# Changing an antibody Fv against holo-[acyl-carrier-protein] synthase

The target is holo-[acyl-carrier-protein] synthase from Candidatus Calescamantes bacterium: MMVKGVGIDIIRISRVEKVYSTHGERFLKRVFSDEEIRYILRSEAKFLERVASTFSAKEAVFKTIGMKRPIIFREIEIIRKPFPSVRIYGHTKDEALRKGIHQIFVSISHDGDLCITIAIAVG

The starting Fv, numbered sequentially along each chain: VH: QVQLQHSGGGLEQPGGSLRISCAASGFTKNVLGFSWVRQAPGKGLQWVSTISLILGLAHYADSVRGRFTVSRDTSKNMVYLQMNSLRVEDTALYYCVKYNIYKEFWGQGTLVTVSS VL: DIQMTQSPATLSVSPGETVTLSCRASQSKSGYRAWYRHKAGQAPMILVSGASKLKSGAPARFSGSGYGTEFTLTITSLQSEDFAVYYCLQKNFEGMTFGQGTKVEVK

The two are predicted to dock like this:
């Protein structure tokens, strides 16, 4: 297996809070799959943290593929069982396969208001 | 200001059915859900059910699961609790609670009495 | 099934006293914790959420702490409106459970 791309994303949870406060439910439905929303909703105390970490992971994954914006966020799904793993669909999957990407790994960390994700695409 | 208006309470027989409702006005963008909480005479607070607005997921206390159904009507901005197979122990003041990640608002409650 | 046990059941105290109410959960689960004040004839009021976050509108004399299965509410310098019933709560996405209540009454 060879590394095909590396992506990193850092986001402030407070910035995500502003987006959520402005757009509410519409933002969540546009960005996240039903499974991701179920994970986000498991804890009200961690709601914003989970929105931010899932969003940041999608950004990091997108950067590993090197395709043109805009991101189709629902085509990049972050699954927790219990550690984060990545599923890719649609046009995003086609582009990843064209670039020889077989699998994408993510690691997510947060401290205070900051959430950081690294993603590594391999093929 | 957020105002929660209750209706639909009253007297019913054991085994009967009743629907109570809560009209919610005010904020709509960041509401996570609604909960029903009841207090029987001389007793403490007891959670009854919750409906999450994003996915429409409903959850119920064991004591009411299978008998009560929580639902919403977004066109009328209403939340309902359909109470079937009523029992005497369902007698209580029923509060609706509207919440988001920051705060919660409680209605004044509606009284449901179940007696033969 | 989480059971929440509050102690004491009743507390008789004078205005200006400092008191601590306790709540014990039967299981420690990932979730949300809160304390409520319930005055007769009014809807319950949330005071503290999480481990110790004072809610907007709650008086500064209230503070919370705790970890694992045990958490507390401290009321410094009791005021007349603080003679009420207090409930602890634990919840997660599957449901929530209130404690049985602690009545704080004037001595």
């Amino acid at each position: 297996m060879m590394v095909k791309g590396v992506g990193i994303d850092i986001i402030r949870i407070s910035r995500v809070e502003k987006v959520y406060s402005t757009h509410g439910e519409r933002f969540l439905k546009r960005v996240f799959s039903d499974e991701e929303i179920r994970y986000i909703l498991r804890s009200e105390a961690k709601f914003l943290e989970r929105v931010a970490s899932t969003f940041s992971a999608k950004e990091a994954v997108f950067k590993t593929i090197g395709m043109k914006r805009p991101i189709i966020f629902r085509e990049i799904e972050i699954i927790r069982k219990p550690f984060p793993s990545v599923r890719i669909y649609g046009h995003t999957k086609d582009e990843a396969l064209r670039k020889g990407i077989h699998q994408i790994f993510v690691s997510i960390s947060h401290d205070g208001d900051l959430c950081i994700t690294i993603a590594i695409a391999v093929g | 200001q957020v105002q929660l208006q209750h209706s639909g309470g009253g007297l019913e027989q054991p085994g009967g059915s009743l629907r109570i409702s809560c009209a919610a006005s005010g904020f709509t963008k960041n509401v996570l859900g609604f909960s029903w909480v009841r207090q029987a005479p001389g007793k403490g607070l007891q959670w009854v059910s919750t409906i999450s607005l994003i996915l429409g997921l409903a959850h119920y206390a064991d004591s009411v699961r299978g008998r009560f159904t929580v639902s919403r009507d977004t066109s009328k901005n209403m939340v309902y609790l359909q109470m079937n197979s009523l029992r005497v122990e369902d007698t209580a003041l029923y509060y609706c609670v509207k919440y988001n990640i920051y705060k919660e608002f409680w209605g004044q409650g509606t009284l449901v009495t179940v007696s033969s | 099934d989480i059971q929440m046990t509050q102690s004491p059941a009743t507390l008789s105290v004078s205005p200006g006293e400092t008191v601590t109410l306790s709540c014990r959960a039967s299981q420690s689960k990932s979730g949300y914790r809160a304390w409520y004040r319930h005055k007769a004839g009014q809807a319950p009021m949330i005071l503290v959420s999480g481990a110790s976050k004072l809610k907007s509108g709650a008086p500064a004399r209230f503070s919370g702490s705790g970890y694992g299965t045990e958490f507390t509410l401290t009321i410094t310098s009791l005021q007349s409106e603080d003679f009420a019933v207090y409930y602890c709560l634990q919840k997660n996405f599957e449901g929530m459970t209130f404690g049985q209540g602690t009545k704080v009454e004037v001595k």

All the structures and binding outcomes here come from prediction, and none has been measured.

Round 1. Heavy-chain I101L/K103S changes CDR-H3, where Ile101 packs against target Phe47 and Leu48 and Lys103 has no lasting contact. The predicted effect on binding is detrimental, so the starting design remains the running best. The variant cannot be placed reliably on the target. That greasy patch may prefer isoleucine's branching, although the lysine change could also be responsible.

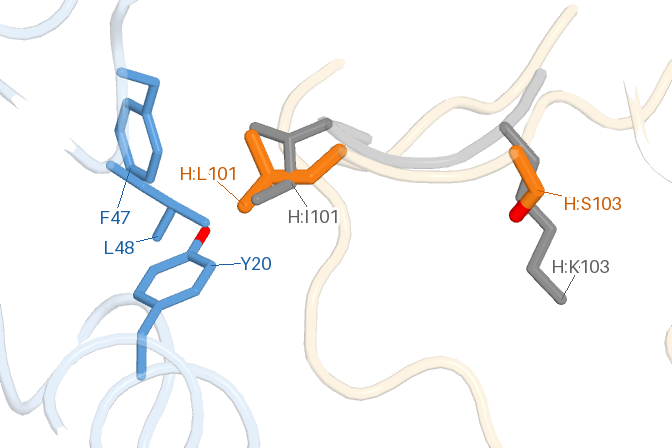
Heavy-chain I101L/K103S near target Tyr20, Phe47 and Leu48, with old side chains gray, new ones orange and target residues blue. Here and below, any dashes link polar atoms that lie close in one sampled model; a bond that most other predictions lack is treated as absent in the text.

Round 2. In heavy-chain L55G/light-chain S30N, the CDR-H2 leucine lies against Asp34, Ile37 and Arg38 of a target helix, while the CDR-L1 serine makes no steady contact. According to the prediction, the pair makes the binder much worse at holding the target. No dependable binding mode emerges. Glycine removes the packing side chain and loosens the backbone, making it the likelier culprit, though it is not tested alone.

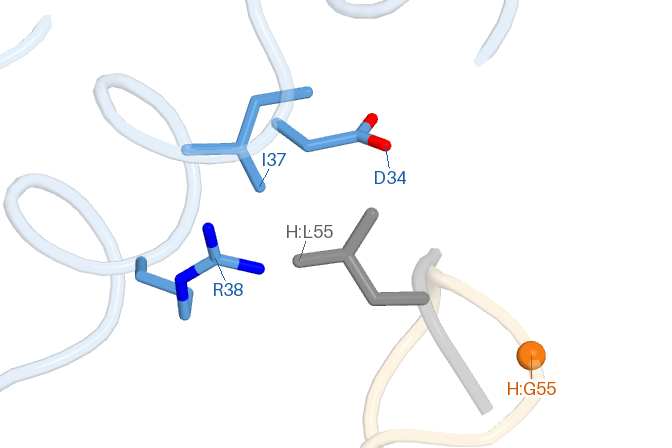
Heavy-chain L55G beside target Asp34, Ile37 and Arg38.

Round 3. Heavy-chain L32F/Y102F replaces CDR-H1 Leu32, which touches target Glu44 and Phe47, and CDR-H3 Tyr102, which packs on and hydrogen-bonds to target Glu17. Carrying both, the Fv is predicted to be a weaker binder than the running best. Its position on the target becomes uncertain. A ring may crowd position 32, and phenylalanine at 102 lacks the hydroxyl that suits a glutamate; either could matter.

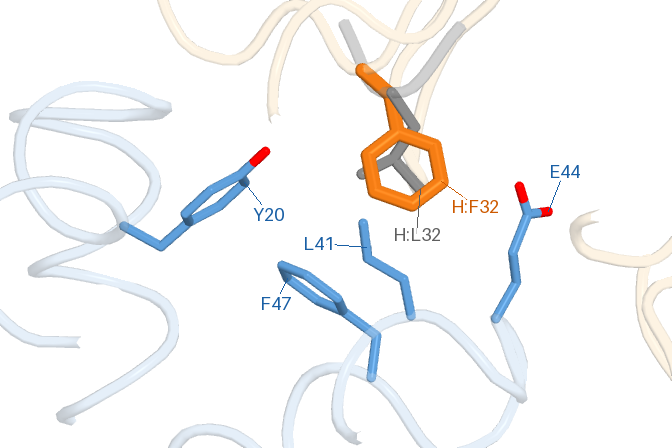
Heavy-chain L32F among target Tyr20, Leu41, Glu44 and Phe47.

Round 4. Heavy-chain L32Y alone replaces the leucine that meets target Glu44 and Phe47. The variant shows far poorer predicted binding, with no trustworthy docked arrangement. Here the loss belongs to a single change. Together with round 3, it suggests that this spot fits a flexible aliphatic side chain and has little room for a rigid ring.

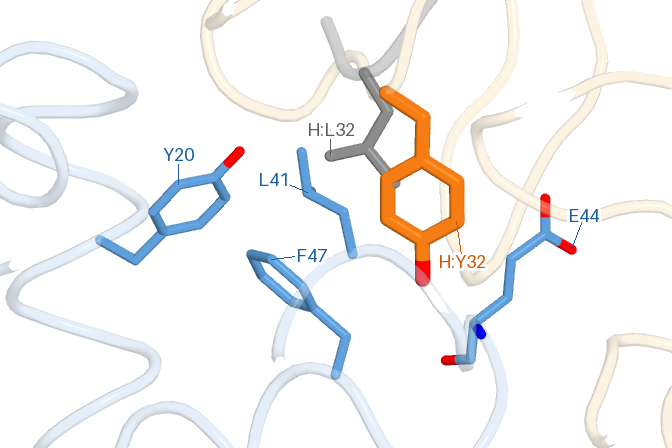
Heavy-chain L32Y with target Tyr20, Leu41, Glu44 and Phe47.

Round 5. Heavy-chain Y99R replaces a CDR-H3 tyrosine resting against Glu44, in a target loop. The binder with Y99R is expected to bind more avidly than the running best, and takes its place. Arg99 forms a salt bridge with Glu44, which already pairs with light-chain Lys91. Heavy-chain Leu32 leaves that glutamate, light-chain Tyr32 and Phe93 pack on it, and heavy-chain Ile54 reaches target Lys29. The likely gain is charge complementarity, since a carboxylate is better served by a positive partner than by a neutral ring.

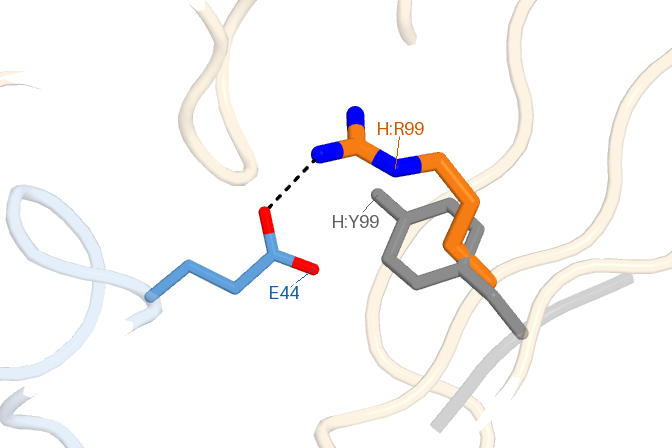
Heavy-chain Y99R next to target Glu44.

Round 6. Light-chain Y32F removes the hydroxyl from a CDR-L1 tyrosine that packs against target Glu44 and Ala45. The computed effect on binding is neutral, and the change is not kept. Phenylalanine touches the same residues, so the hydroxyl appears to add little.

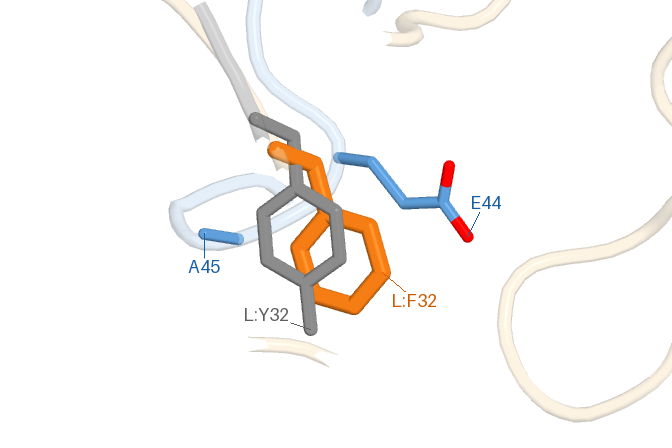
Light-chain Y32F against target Glu44 and Ala45.

Round 7. Heavy-chain L53T changes a CDR-H2 leucine that only grazes target Glu25. According to the prediction, it makes the binder no better or worse at holding the target, and the running best stands. Thr53 also just brushes Glu25. Elsewhere, heavy-chain Asn30 and Leu32 gain contacts while light-chain Tyr32 and Phe93 lose some. Threonine could hydrogen-bond to the glutamate but does not here, which may be why little changes.

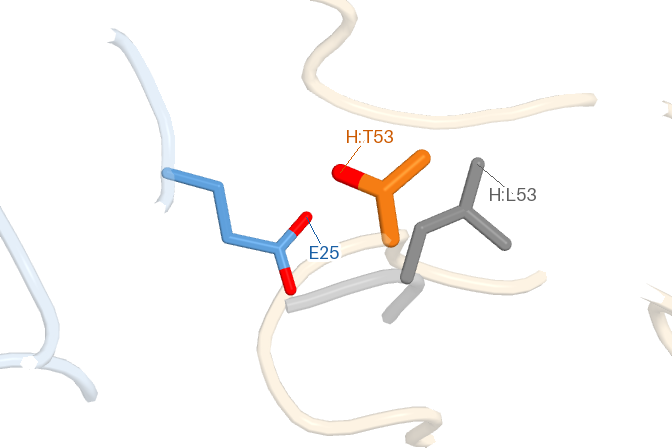
Heavy-chain L53T near target Glu25.

Round 8. Heavy-chain L32Y is now made in the Arg99 background, where Leu32 packs on target Leu41 and Phe47. Carrying it, the Fv is predicted to be a much weaker binder than the running best. Again the modelled complex is unreliable. The added salt bridge apparently cannot offset a bulky, polar-tipped ring among these hydrophobic side chains.

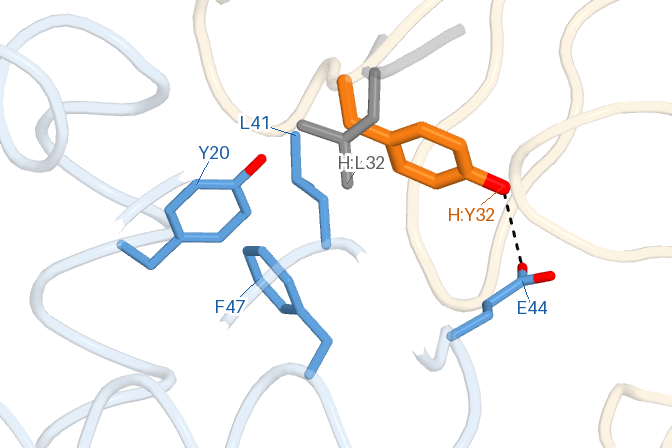
Heavy-chain L32Y in the Arg99 background, with target Tyr20, Leu41, Glu44 and Phe47.

Round 9. Heavy-chain L32Y/light-chain Y32F changes the leucine on target Leu41 and Phe47 together with the tyrosine on target Glu44 and Ala45. This variant shows much poorer modelled binding and finds no convincing placement. Since the light-chain change is neutral alone and the heavy-chain change is damaging alone, the latter very likely accounts for the loss.

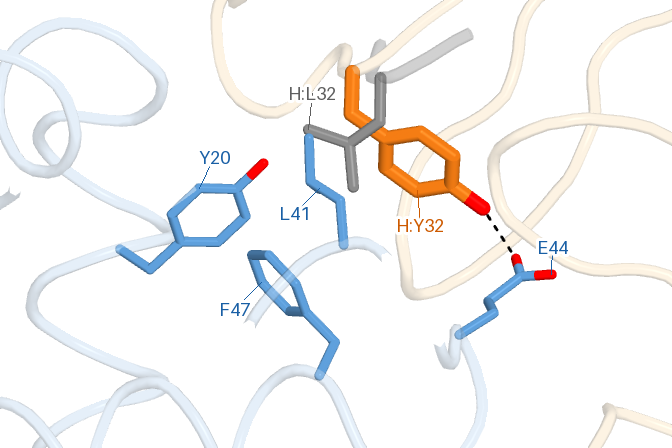
Heavy-chain L32Y, from the double variant, near target Tyr20, Leu41, Glu44 and Phe47.

Round 10. In heavy-chain K29Y/light-chain F93W, the CDR-H1 lysine hydrogen-bonds to the backbone of target Thr22, and the CDR-L3 phenylalanine packs on target Leu41, Glu44 and Phe47. By prediction, this binder should bind far less avidly than the running best. How it would sit on the target is unresolved. Tyrosine may not reproduce the lysine's bond, and tryptophan needs more space, but their effects cannot be separated.

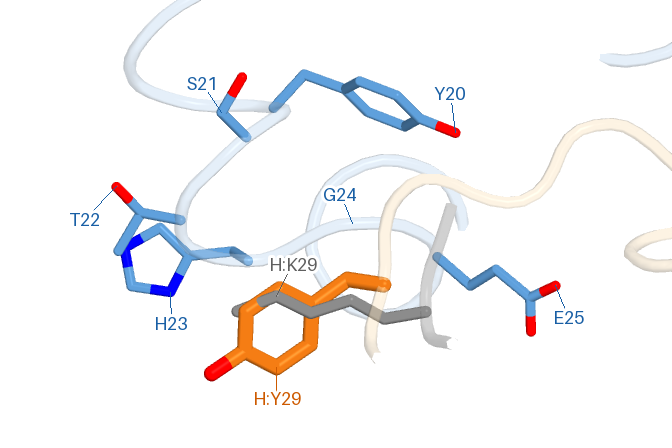
Heavy-chain K29Y alongside the target stretch from Tyr20 to Glu25.

Round 11. Heavy-chain S52Y/L57I changes CDR-H2, where Ser52 scarcely reaches target Leu41 and Leu57 packs on target Arg38. The predicted effect on binding is strongly favorable, and this becomes the running best. Tyr52 packs on Leu41, while Ile57 keeps the Arg38 contact. Heavy-chain Leu32 regains Glu44, light-chain Tyr32 and Phe93 leave it, and Phe93 picks up target Arg42. Plausibly the ring covers hydrophobic surface that serine left open, though neither change is tested separately.

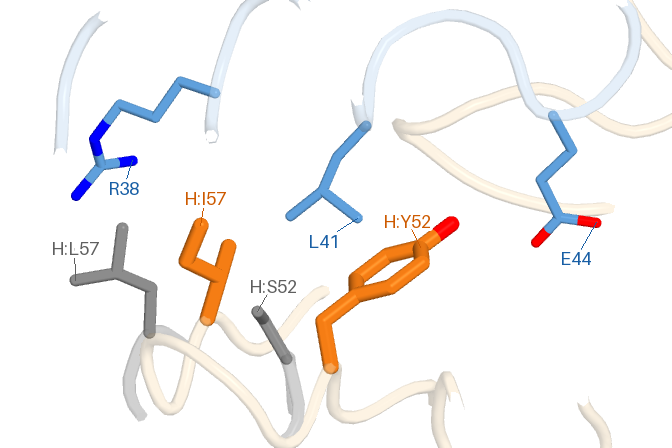
Heavy-chain S52Y/L57I with target Arg38, Leu41 and Glu44.

Round 12. Heavy-chain Y102N/light-chain K91R replaces the tyrosine hydrogen-bonded to target Glu17 and the CDR-L3 lysine salt-bridged to target Glu44. According to the prediction, the binder becomes worse at holding the target. Arg91 preserves the salt bridge, but Asn102 hardly touches Glu17. Heavy-chain Leu32 loses target Leu41 and Glu44, while the gains include a salt bridge from heavy-chain Arg72 to target Glu25. Asparagine seems too short for Glu17, although the bulkier arginine may also disturb the packing.

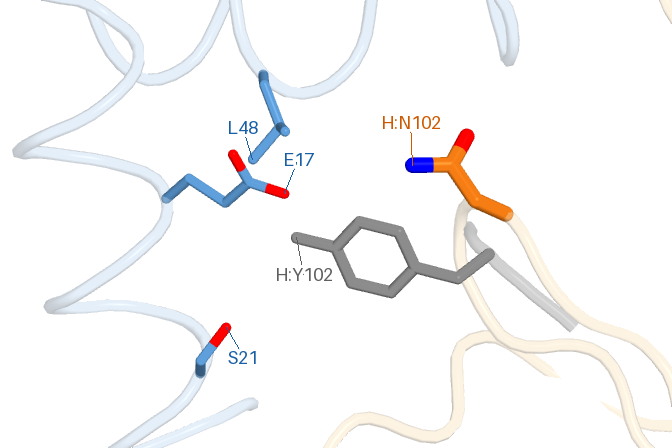
Heavy-chain Y102N near target Glu17, Ser21 and Leu48.

Round 13. Heavy-chain V31T/L53T changes CDR-H1 Val31, which has no persistent contact, and Leu53, which skims target Glu25. Carrying both, the Fv is predicted to be a stronger binder than the running best, and replaces it. Thr31 lightly touches target Tyr20 and Glu25. Thr53 now hydrogen-bonds to Glu25, and heavy-chain Ile54 adds a backbone hydrogen bond to it. Small polar side chains probably suit this acidic spot. L53T alone is neutral in round 7, so the gain may depend on Thr31, on the round 11 changes, or on both.

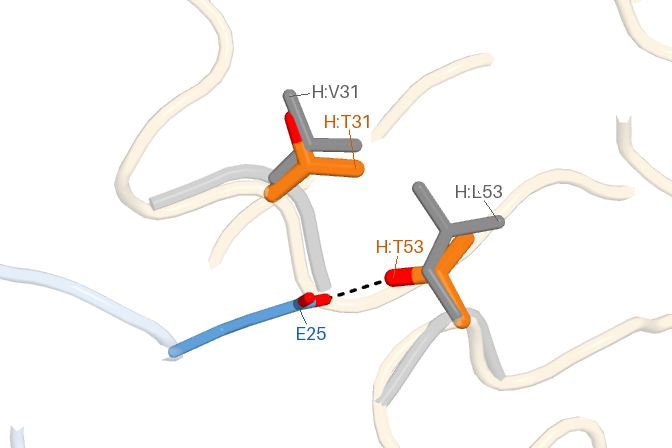
Heavy-chain V31T/L53T around target Glu25.

Round 14. Heavy-chain T31W/L55Y replaces the threonine at the edge of target Tyr20 and Glu25 and the leucine packed on target Asp34 and Ile37. The variant shows far poorer predicted binding. Trp31 only brushes Tyr20. Tyr55 keeps the packing and adds hydrogen bonds to Asp34 and the backbone of target Phe32. However, heavy-chain Thr53 and Ile54 lose their bonds to Glu25, and light-chain Phe93 loses target Arg42. The added bulk may displace the loops, costing more than the new bonds return.

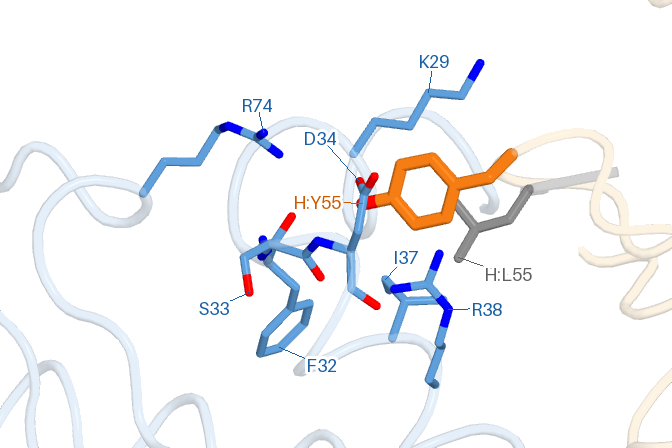
Heavy-chain L55Y with target Phe32, Asp34, Ile37 and their neighbors.

Round 15. In heavy-chain Y102N/light-chain F93W, the tyrosine packs on and hydrogen-bonds to target Glu17, and the phenylalanine rests on target Leu41 and Arg42. This binder is expected to bind less avidly than the running best. Trp93 keeps the same partners, while Asn102 again falls short of Glu17. Despite some new packing nearby, heavy-chain Asn30 loses its backbone hydrogen bond to target Tyr20, and light-chain Glu94 loses its salt bridge to Arg42. The echo of round 12 points toward position 102, without clearing the tryptophan.

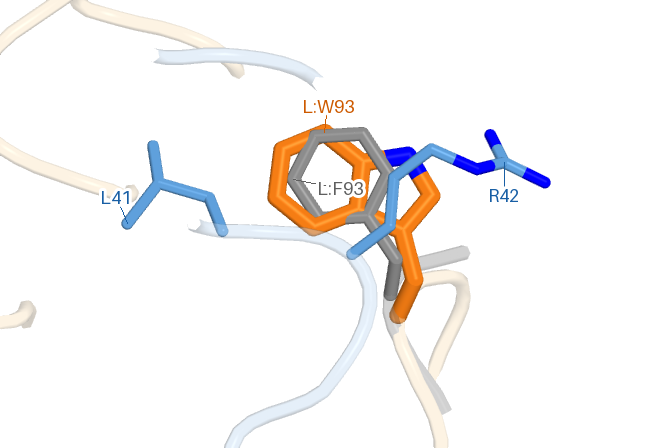
Light-chain F93W against target Leu41 and Arg42.

Round 16. Heavy-chain K29L/I54Y changes Lys29, hydrogen-bonded to the backbone at target Thr22 and Glu25, and Ile54, which bonds to Glu25 through its backbone and packs on target Glu25, Leu28, Lys29 and Ile37. The predicted effect on binding is strongly detrimental. Leu29 merely skirts target Ser21 to Gly24. Tyr54 keeps the packing and bonds to the backbone of target Lys29, but the hydrogen bonds to Glu25 disappear, including that of heavy-chain Thr53, as does the bond from heavy-chain Asn30 to target Tyr20. Losing this polar network probably explains the drop, and either change could trigger it.

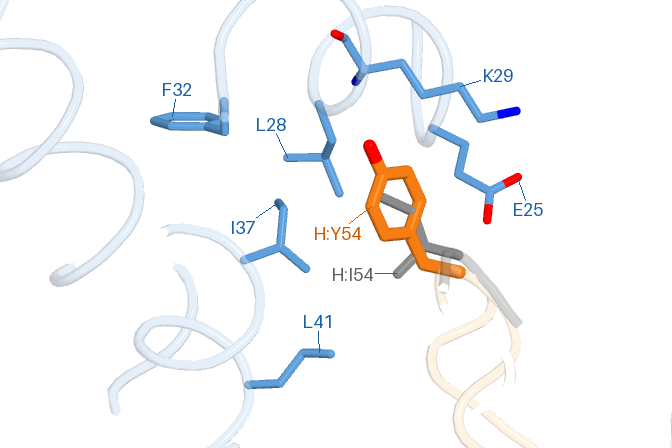
Heavy-chain I54Y among target Glu25, Leu28, Lys29 and Ile37.

The best design overall comes from round 13. It carries heavy-chain V31T/S52Y/L53T/L57I/Y99R with the light chain unchanged, has a confidently modelled interface, and is predicted to bind far better than the start: VH: QVQLQHSGGGLEQPGGSLRISCAASGFTKNTLGFSWVRQAPGKGLQWVSTIYTILGIAHYADSVRGRFTVSRDTSKNMVYLQMNSLRVEDTALYYCVKRNIYKEFWGQGTLVTVSS VL: DIQMTQSPATLSVSPGETVTLSCRASQSKSGYRAWYRHKAGQAPMILVSGASKLKSGAPARFSGSGYGTEFTLTITSLQSEDFAVYYCLQKNFEGMTFGQGTKVEVK

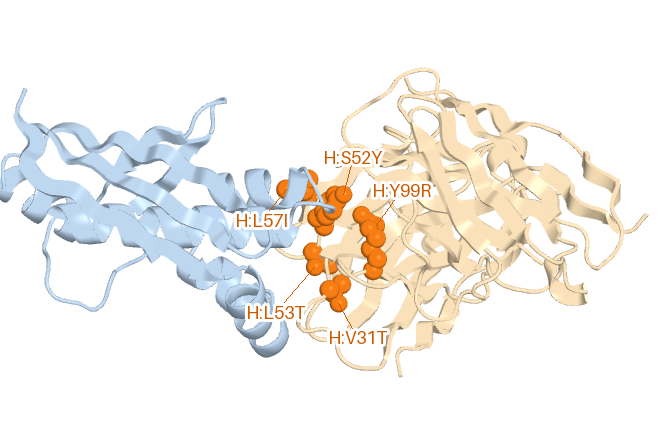
The whole final complex, with the target pale blue, the binder pale orange and side chains that differ from the start as orange spheres.

For this target, the predictions favor matching the exposed charges. Target Glu44 takes positive partners at heavy-chain Arg99 and light-chain Lys91, and target Arg42 pairs with light-chain Glu94. Target Glu17 suits the reach and hydroxyl of heavy-chain Tyr102. Around target Tyr20 to Glu25, the favored arrangement is a hydrogen-bond network from heavy-chain Lys29, Asn30, Thr53 and the Ile54 backbone, with a small threonine at 31.

On the hydrophobic surface, the predictions favor aliphatic heavy-chain residues: Leu32 on target Leu41 and Phe47, Ile101 on Phe47 and Leu48, and Ile54 and Leu55 around Ile37. Rings fit at heavy-chain Tyr52 and light-chain Phe93, both against target Leu41.

The clearest thing to avoid is tyrosine at heavy-chain 32. On evidence from paired changes only, the predictions also disfavor rings at heavy-chain 31, 32, 54 and 55, glycine at 55, replacing heavy-chain Lys29 or Tyr102, and tryptophan at light-chain 93. A new hydrogen bond is unlikely to help if the network around target Glu25 is lost along the way.